Nanobody design against a Myxococcota DUF3106 domain-containing protein

The starting design is a nanobody (VHH) with the sequence: QVQLQESGGGLVQPGGSLRLSCAASGTIFSLNIMGWYRQAPGKERELVASILSSGNPAYAESVEGRFTISRDNVKNTLYLQMNSLKPEDTAMYYCRDVYDASWGQGTQVTVSS

It sits against helices of its target, a DUF3106 domain-containing protein from Myxococcota, represented by: MNGLMEATRQRLEHWETRLQRALTRSSPAAQARIQRELMELWDRKHALPELSEEQLRTLHTHLQREPSEWLRTPMASAA

Numbering is sequential along each chain, with no antibody scheme. In the binder's CDR2, S50 hydrogen-bonds to target Q20 and T24, N56 makes a backbone hydrogen bond to target Q20, and L52 and A58 rest on that same glutamine, with L52 also reaching target E16. In CDR3, V98 engages target Q35, and Y99 engages target Q35 and M39. N32 in CDR1 lies against target W42. From the framework, L47 covers target L23 and T24, and E61 forms a salt bridge with target R25.

All structures here are predicted, and every binding outcome is computed from them rather than measured. Each step modifies the reference, meaning the best design so far.

1. With I51Y/L52E/A58T in place, the binder is predicted to fall far short of the starting design. The variant cannot be placed reliably on the target, so its contacts are unknown. L52E puts a negative charge where leucine lies against target E16, making repulsion plausible, but the other replacements may also contribute.

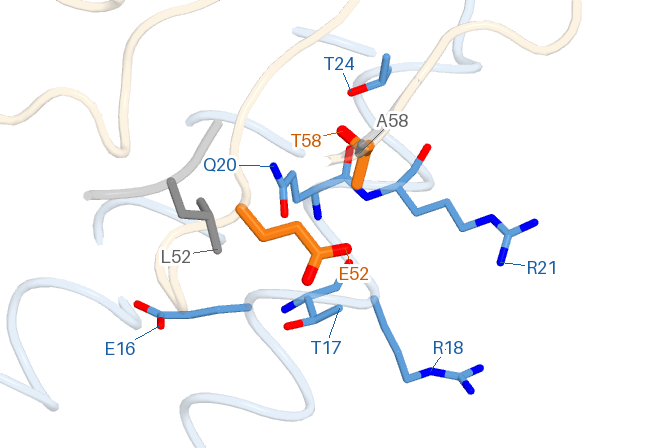
L52E/A58T overlaid on the reference pose near target E16, Q20 and T24, with old side chains gray, new ones orange and target residues blue. Dashes in these pictures mark polar contacts in a single prediction; the text goes by what most predictions agree on, which may be fewer bonds.

2. N32S/N56S/Y99R leaves the binder's predicted hold on the target looser than the reference's. Both serines preserve the earlier contacts, with target W42 and Q20 respectively. R99 still touches target M39, but gives up the tyrosine's hydrogen bonds to the target backbone and its packing against target Q35. Binder S50 also loses its bond to target T24. A charge may suit the surface around the methionine poorly.

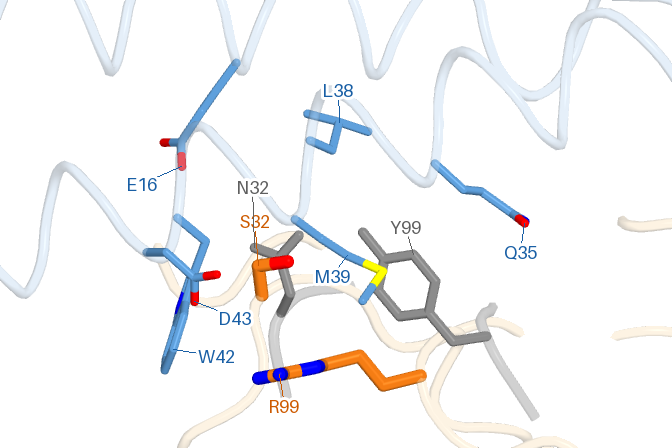
Y99R/N32S with target Q35, L38, M39 and W42.

3. The binder with N32V/L52V/Y59E is predicted to underperform the reference. The valines alter side chains that meet target W42, E16 and Q20, while Y59 only grazes target T24 and R25. No dependable pose emerges to show which change matters.

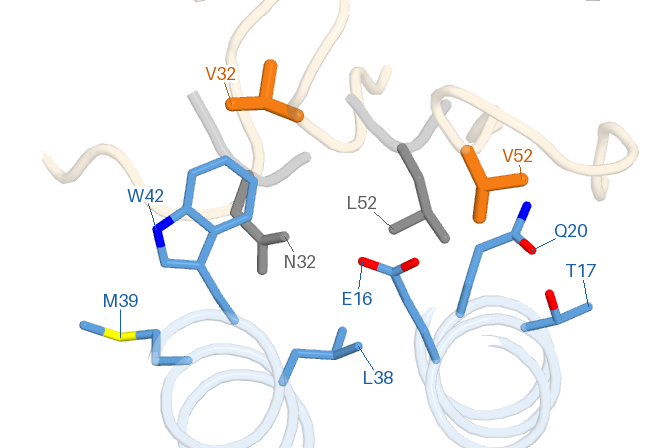
L52V/N32V with target E16, Q20 and W42.

4. Relative to the reference, L52I is predicted to disfavor complex formation. Isoleucine stays against target Q20 but no longer reaches target E16. In CDR3, V98 stops packing against target Q35, and Y99 loses its bond to the backbone of target M39. Leucine and isoleucine are equal in size and similarly nonpolar, so shape is the likely cause.

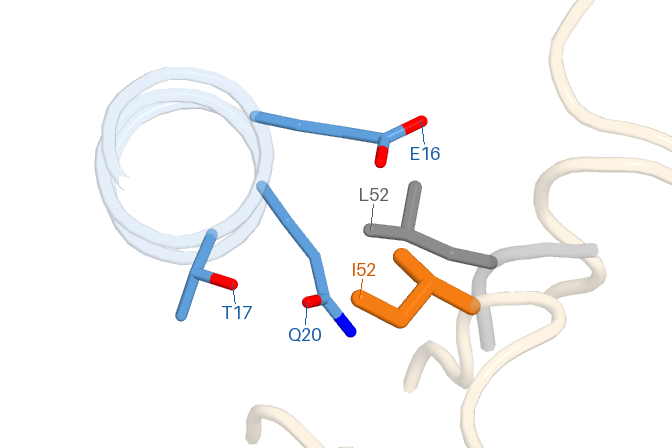
L52I with target E16, T17 and Q20.

5. With N32H/S50T/L52H in place, the binder is predicted to outbind the starting design, and it becomes the reference. H52 trades nonpolar packing for a hydrogen bond to target E16, plausibly a better match for a carboxylate. T50 keeps a hydroxyl for bonding to target Q20 and T24 and, with its added methyl, also packs against the latter. H32 stays on target W42. Elsewhere, binder L31 gains a backbone hydrogen bond to target W42, I33 meets target L38 and V98 meets target L23, although CDR3 gives up some contact with target Q35 and M39. The gain belongs to the replacements as a group.

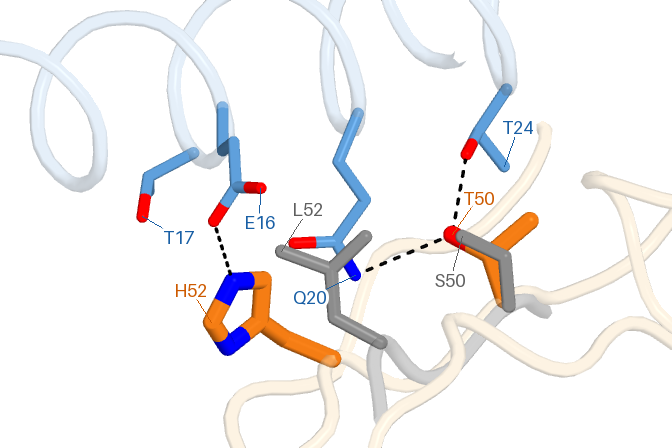
S50T/L52H with target E16, Q20 and T24.

6. Y99I leaves the modelled hold on the target tighter than the reference's and is carried forward. The tyrosine lies across target L38, M39 and W42, whereas isoleucine settles against target Q35 and M39. Binder T50 also gains packing against target Q20. This replacement acts alone, suggesting that a compact nonpolar side chain fits this helix face better than a large aromatic ring.

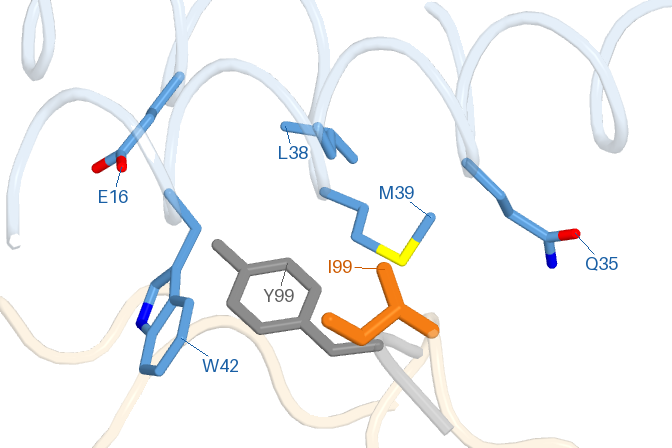
Y99I with target Q35, L38, M39 and W42.

7. The binder with A58V/Y59L/D100S is expected to roughly match the reference, which stays in place. V58 touches target Q20, R21 and T24, as alanine does, and L59 gains a backbone hydrogen bond to target R25. Binder position 100 has no lasting contact in either form. Gains elsewhere, such as L47 against target Q31, may be offset by losses, such as V98 against target L23.

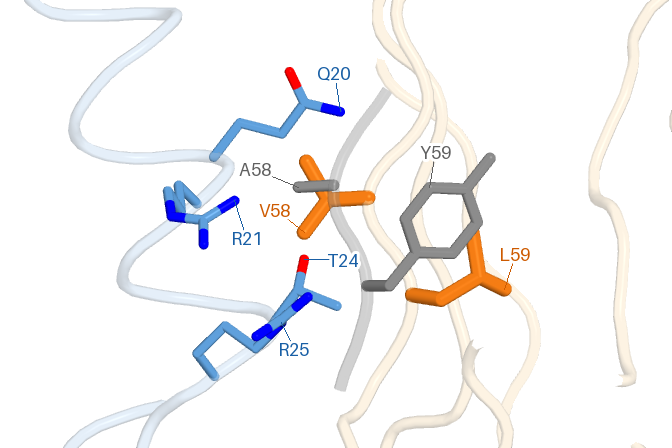
A58V/Y59L with target Q20, R21, T24 and R25.

8. Relative to the reference, I51Y is predicted to strongly disfavor complex formation. Either side chain only brushes target Q20, but the surroundings change: binder T50 loses its hydrogen bond to target T24 and A58 loses its packing there, although Y59 gains a backbone bond to it. The bulky ring probably disturbs how CDR2 is supported, which would explain a large cost at a position with so little direct contact.

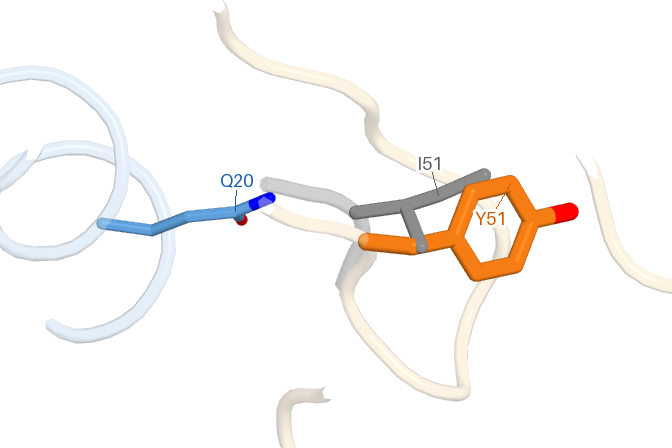
I51Y with target Q20.

9. With H52K/N56S/I99E in place, the binder is computed to underperform the reference by a wide margin, and its placement is uncertain. The replacements remove the histidine that bonds to target E16 and put a carboxylate where isoleucine meets target Q35 and M39. Burying that charge could be costly, though its effect is not isolated.

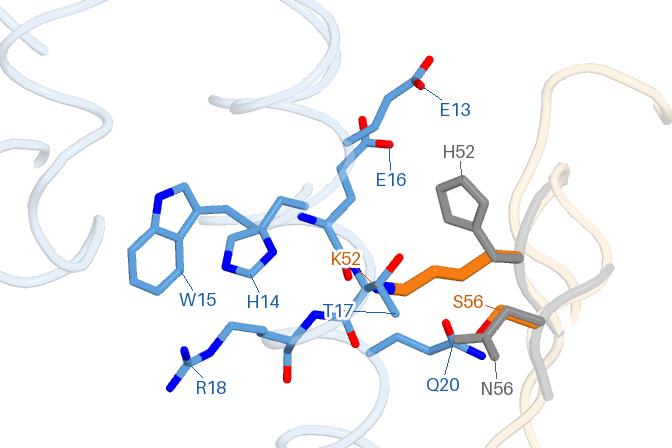
H52K/N56S overlaid on the reference pose near target E16, T17 and Q20.

10. A58N/V98N/I99M leaves the predicted hold far looser than the reference's, with no trustworthy pose. In the reference, A58 fits against target Q20, R21 and T24, V98 against target L23, and I99 against target Q35 and M39. Polar amides at the first two sites may spoil that packing without finding hydrogen-bond partners.

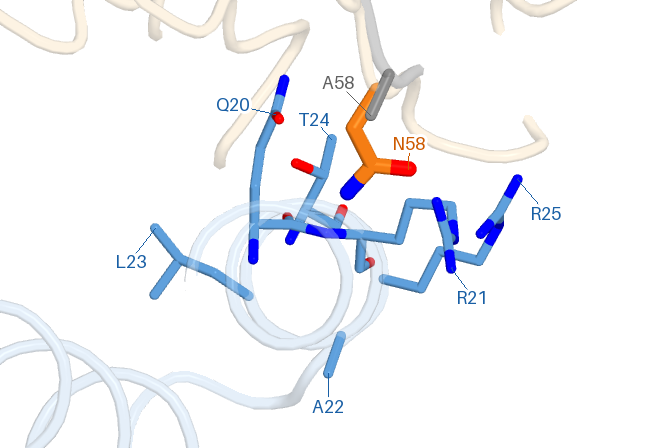
A58N overlaid on the reference pose near target Q20, R21 and T24.

11. The binder with H32N is predicted to roughly match the reference, so H32 is retained. The restored asparagine rests on target W42, as histidine does, and adds a hydrogen bond to target E16 with no clear benefit. This reversal suggests that the gain in step 5 owes more to S50T/L52H than to N32H.

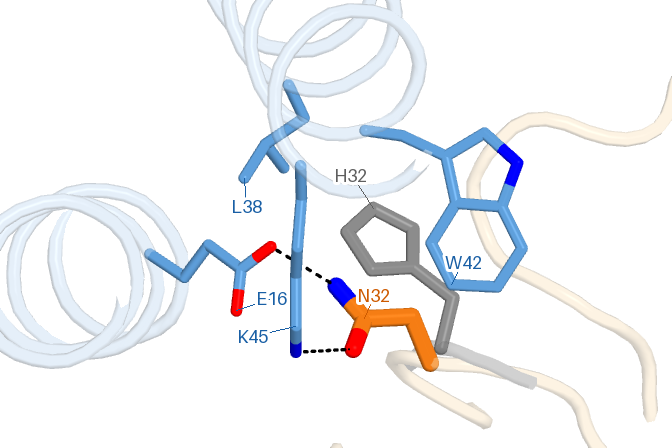
H32N with target E16 and W42.

12. Relative to the reference, H32F/I33M/T50Q is expected to heavily disfavor complex formation. The variant finds no convincing position on the target. In the reference, T50 both bonds to and fits against target Q20 and T24, an arrangement the longer glutamine may be unable to copy. The changes at H32, beside target W42, and I33, beside target Q20 and L38, could matter too.

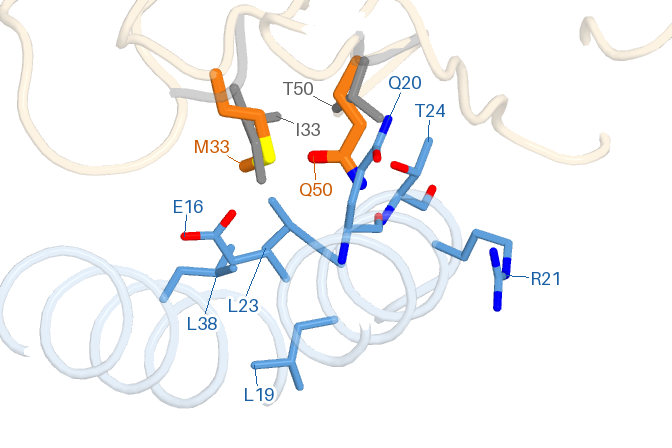
I33M/T50Q overlaid on the reference pose near target Q20, T24 and L38.

13. With I51L/A58D/I99L in place, the binder is predicted to bind much more weakly than the reference. Both leucines keep the contacts of the isoleucines they replace. D58 forms a salt bridge with target R25 and still touches target R21, but leaves target Q20 and T24. The pose shifts, and binder T50 stops packing against target T24. The new charge pair may come at the expense of the close fit along this helix.

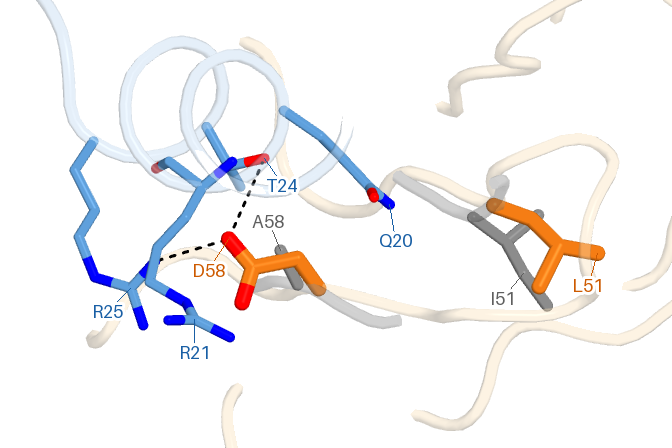
A58D/I51L with target Q20, R21, T24 and R25.

14. A58V/Y59A/V98I leaves the computed hold tighter, and this variant becomes the reference. V58 keeps the packing against target Q20, R21 and T24, and A59 gains a backbone hydrogen bond to target R25. I98 retains valine's contact with target L23 and backbone bond to target Q35, and now also packs against that glutamine. Binder N56 and R96 gain hydrogen bonds to target Q20 and Q35 respectively, and L47 reaches target Q31. Meanwhile I33 and T50 lose packing against target Q20, and I99 leaves target M39. Step 7 has V58 and the same bond to target R25 without a gain, which points tentatively to V98I or the smaller side chain at binder position 59.

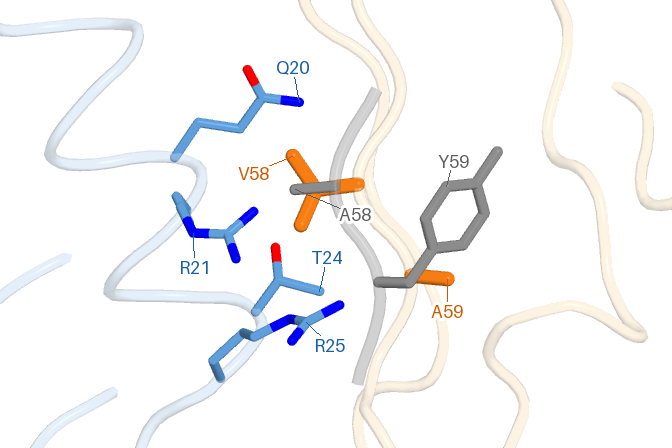
A58V/Y59A with target Q20, R21, T24 and R25.

15. The binder with L31R/I51Q/A101R is predicted to underperform the reference badly, and no reliable complex emerges. L31R puts a charge where leucine lies against target W42. Binder I51 and A101 hardly reach the target, but a polar or much larger residue at these sites might unsettle their loops. The effects cannot be separated.

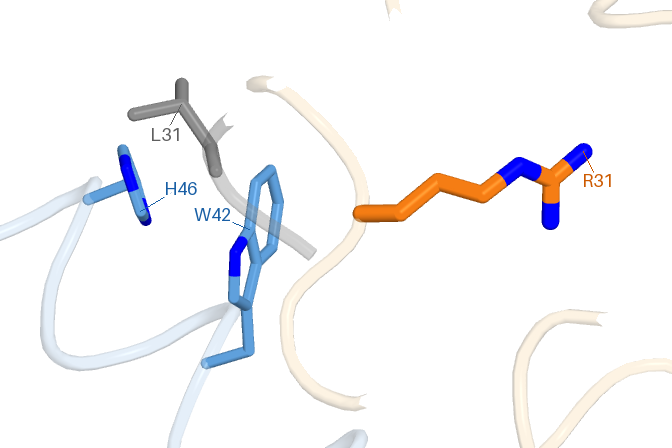
L31R overlaid on the reference pose near target W42 and H46.

16. Relative to the reference, P57I/I99S/A101G is predicted to disfavor complex formation. S99 touches target W42, as I99 now does, and binder positions 57 and 101 remain marginal. Binder T50 and H52 gain packing, but L31 loses its backbone bond to target W42, I33 leaves target L38, and L47 leaves target Q31. Removing a proline and adding a glycine may loosen the loops, while serine offers less nonpolar surface.

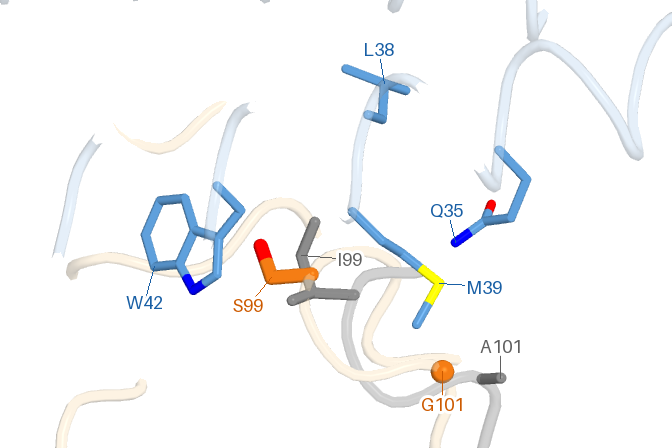
I99S/A101G with target Q35, M39 and W42.

17. With I51L/A59L/R96T in place, the modelled binder appears to match the reference, which is kept. L51 only skims target Q20, like isoleucine, and L59 preserves the backbone bond to target R25. T96 drops arginine's hydrogen bond to target Q35, binder L47 leaves target Q31, and E61 gains packing against target R25. The tolerance of I51L here suggests that the loss in step 13 stems mainly from A58D, I99L or both.

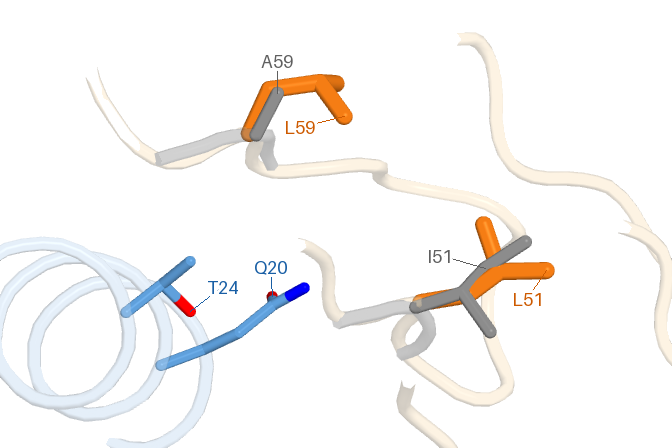
A59L/I51L with target Q20 and T24.

The best design overall comes from step 14. It carries N32H/S50T/L52H/A58V/Y59A/V98I/Y99I, has a confidently modelled interface, and is predicted to bind far better than the starting design. Its sequence is: QVQLQESGGGLVQPGGSLRLSCAASGTIFSLHIMGWYRQAPGKERELVATIHSSGNPVAAESVEGRFTISRDNVKNTLYLQMNSLKPEDTAMYYCRDIIDASWGQGTQVTVSS

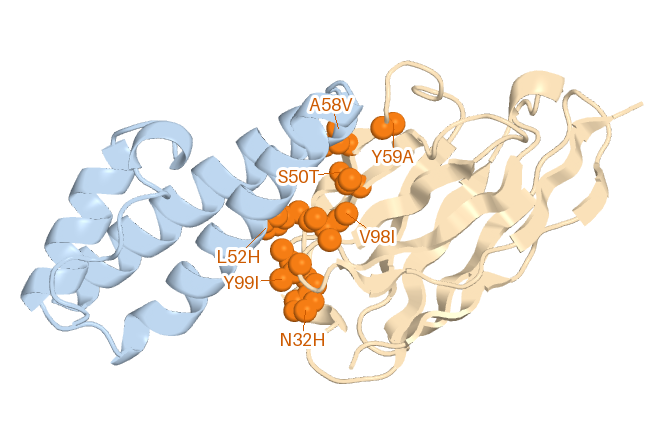
The whole final complex, with the target pale blue, the binder pale orange and side chains that differ from the start as orange spheres.

Along target E16 to R25, the predictions favor a close-fitting CDR2 that supplies hydrogen bonds. Threonine at binder position 50 serves target Q20 and T24, histidine at 52 pairs with target E16, and N56 bonds to target Q20. Binder position 58 does best with a small nonpolar side chain, alanine or valine. Position 59 bonds to target R25 through the backbone and accepts alanine or leucine. The framework contributes too, with L47 against target L23, T24 and Q31, and E64 in a salt bridge with target R25.

Around target L23 and along target Q35 to W42, the predictions favor aliphatic packing from binder L31, I33, I98 and I99, with the clearest evidence for isoleucine over tyrosine at 99. Binder position 32 takes histidine or asparagine against target W42, and the bond from R96 to target Q35 appears dispensable.

The predictions argue directly against tyrosine at binder position 51 and against isoleucine at 52. With less certainty, since these changes come in groups, they also disfavor charges at 31, 52 or 99, polar residues at 58 or 98, and a long side chain at 50. An extra hydrogen bond or salt bridge does not by itself ensure better predicted binding, particularly when the fit around target Q20 and T24 suffers.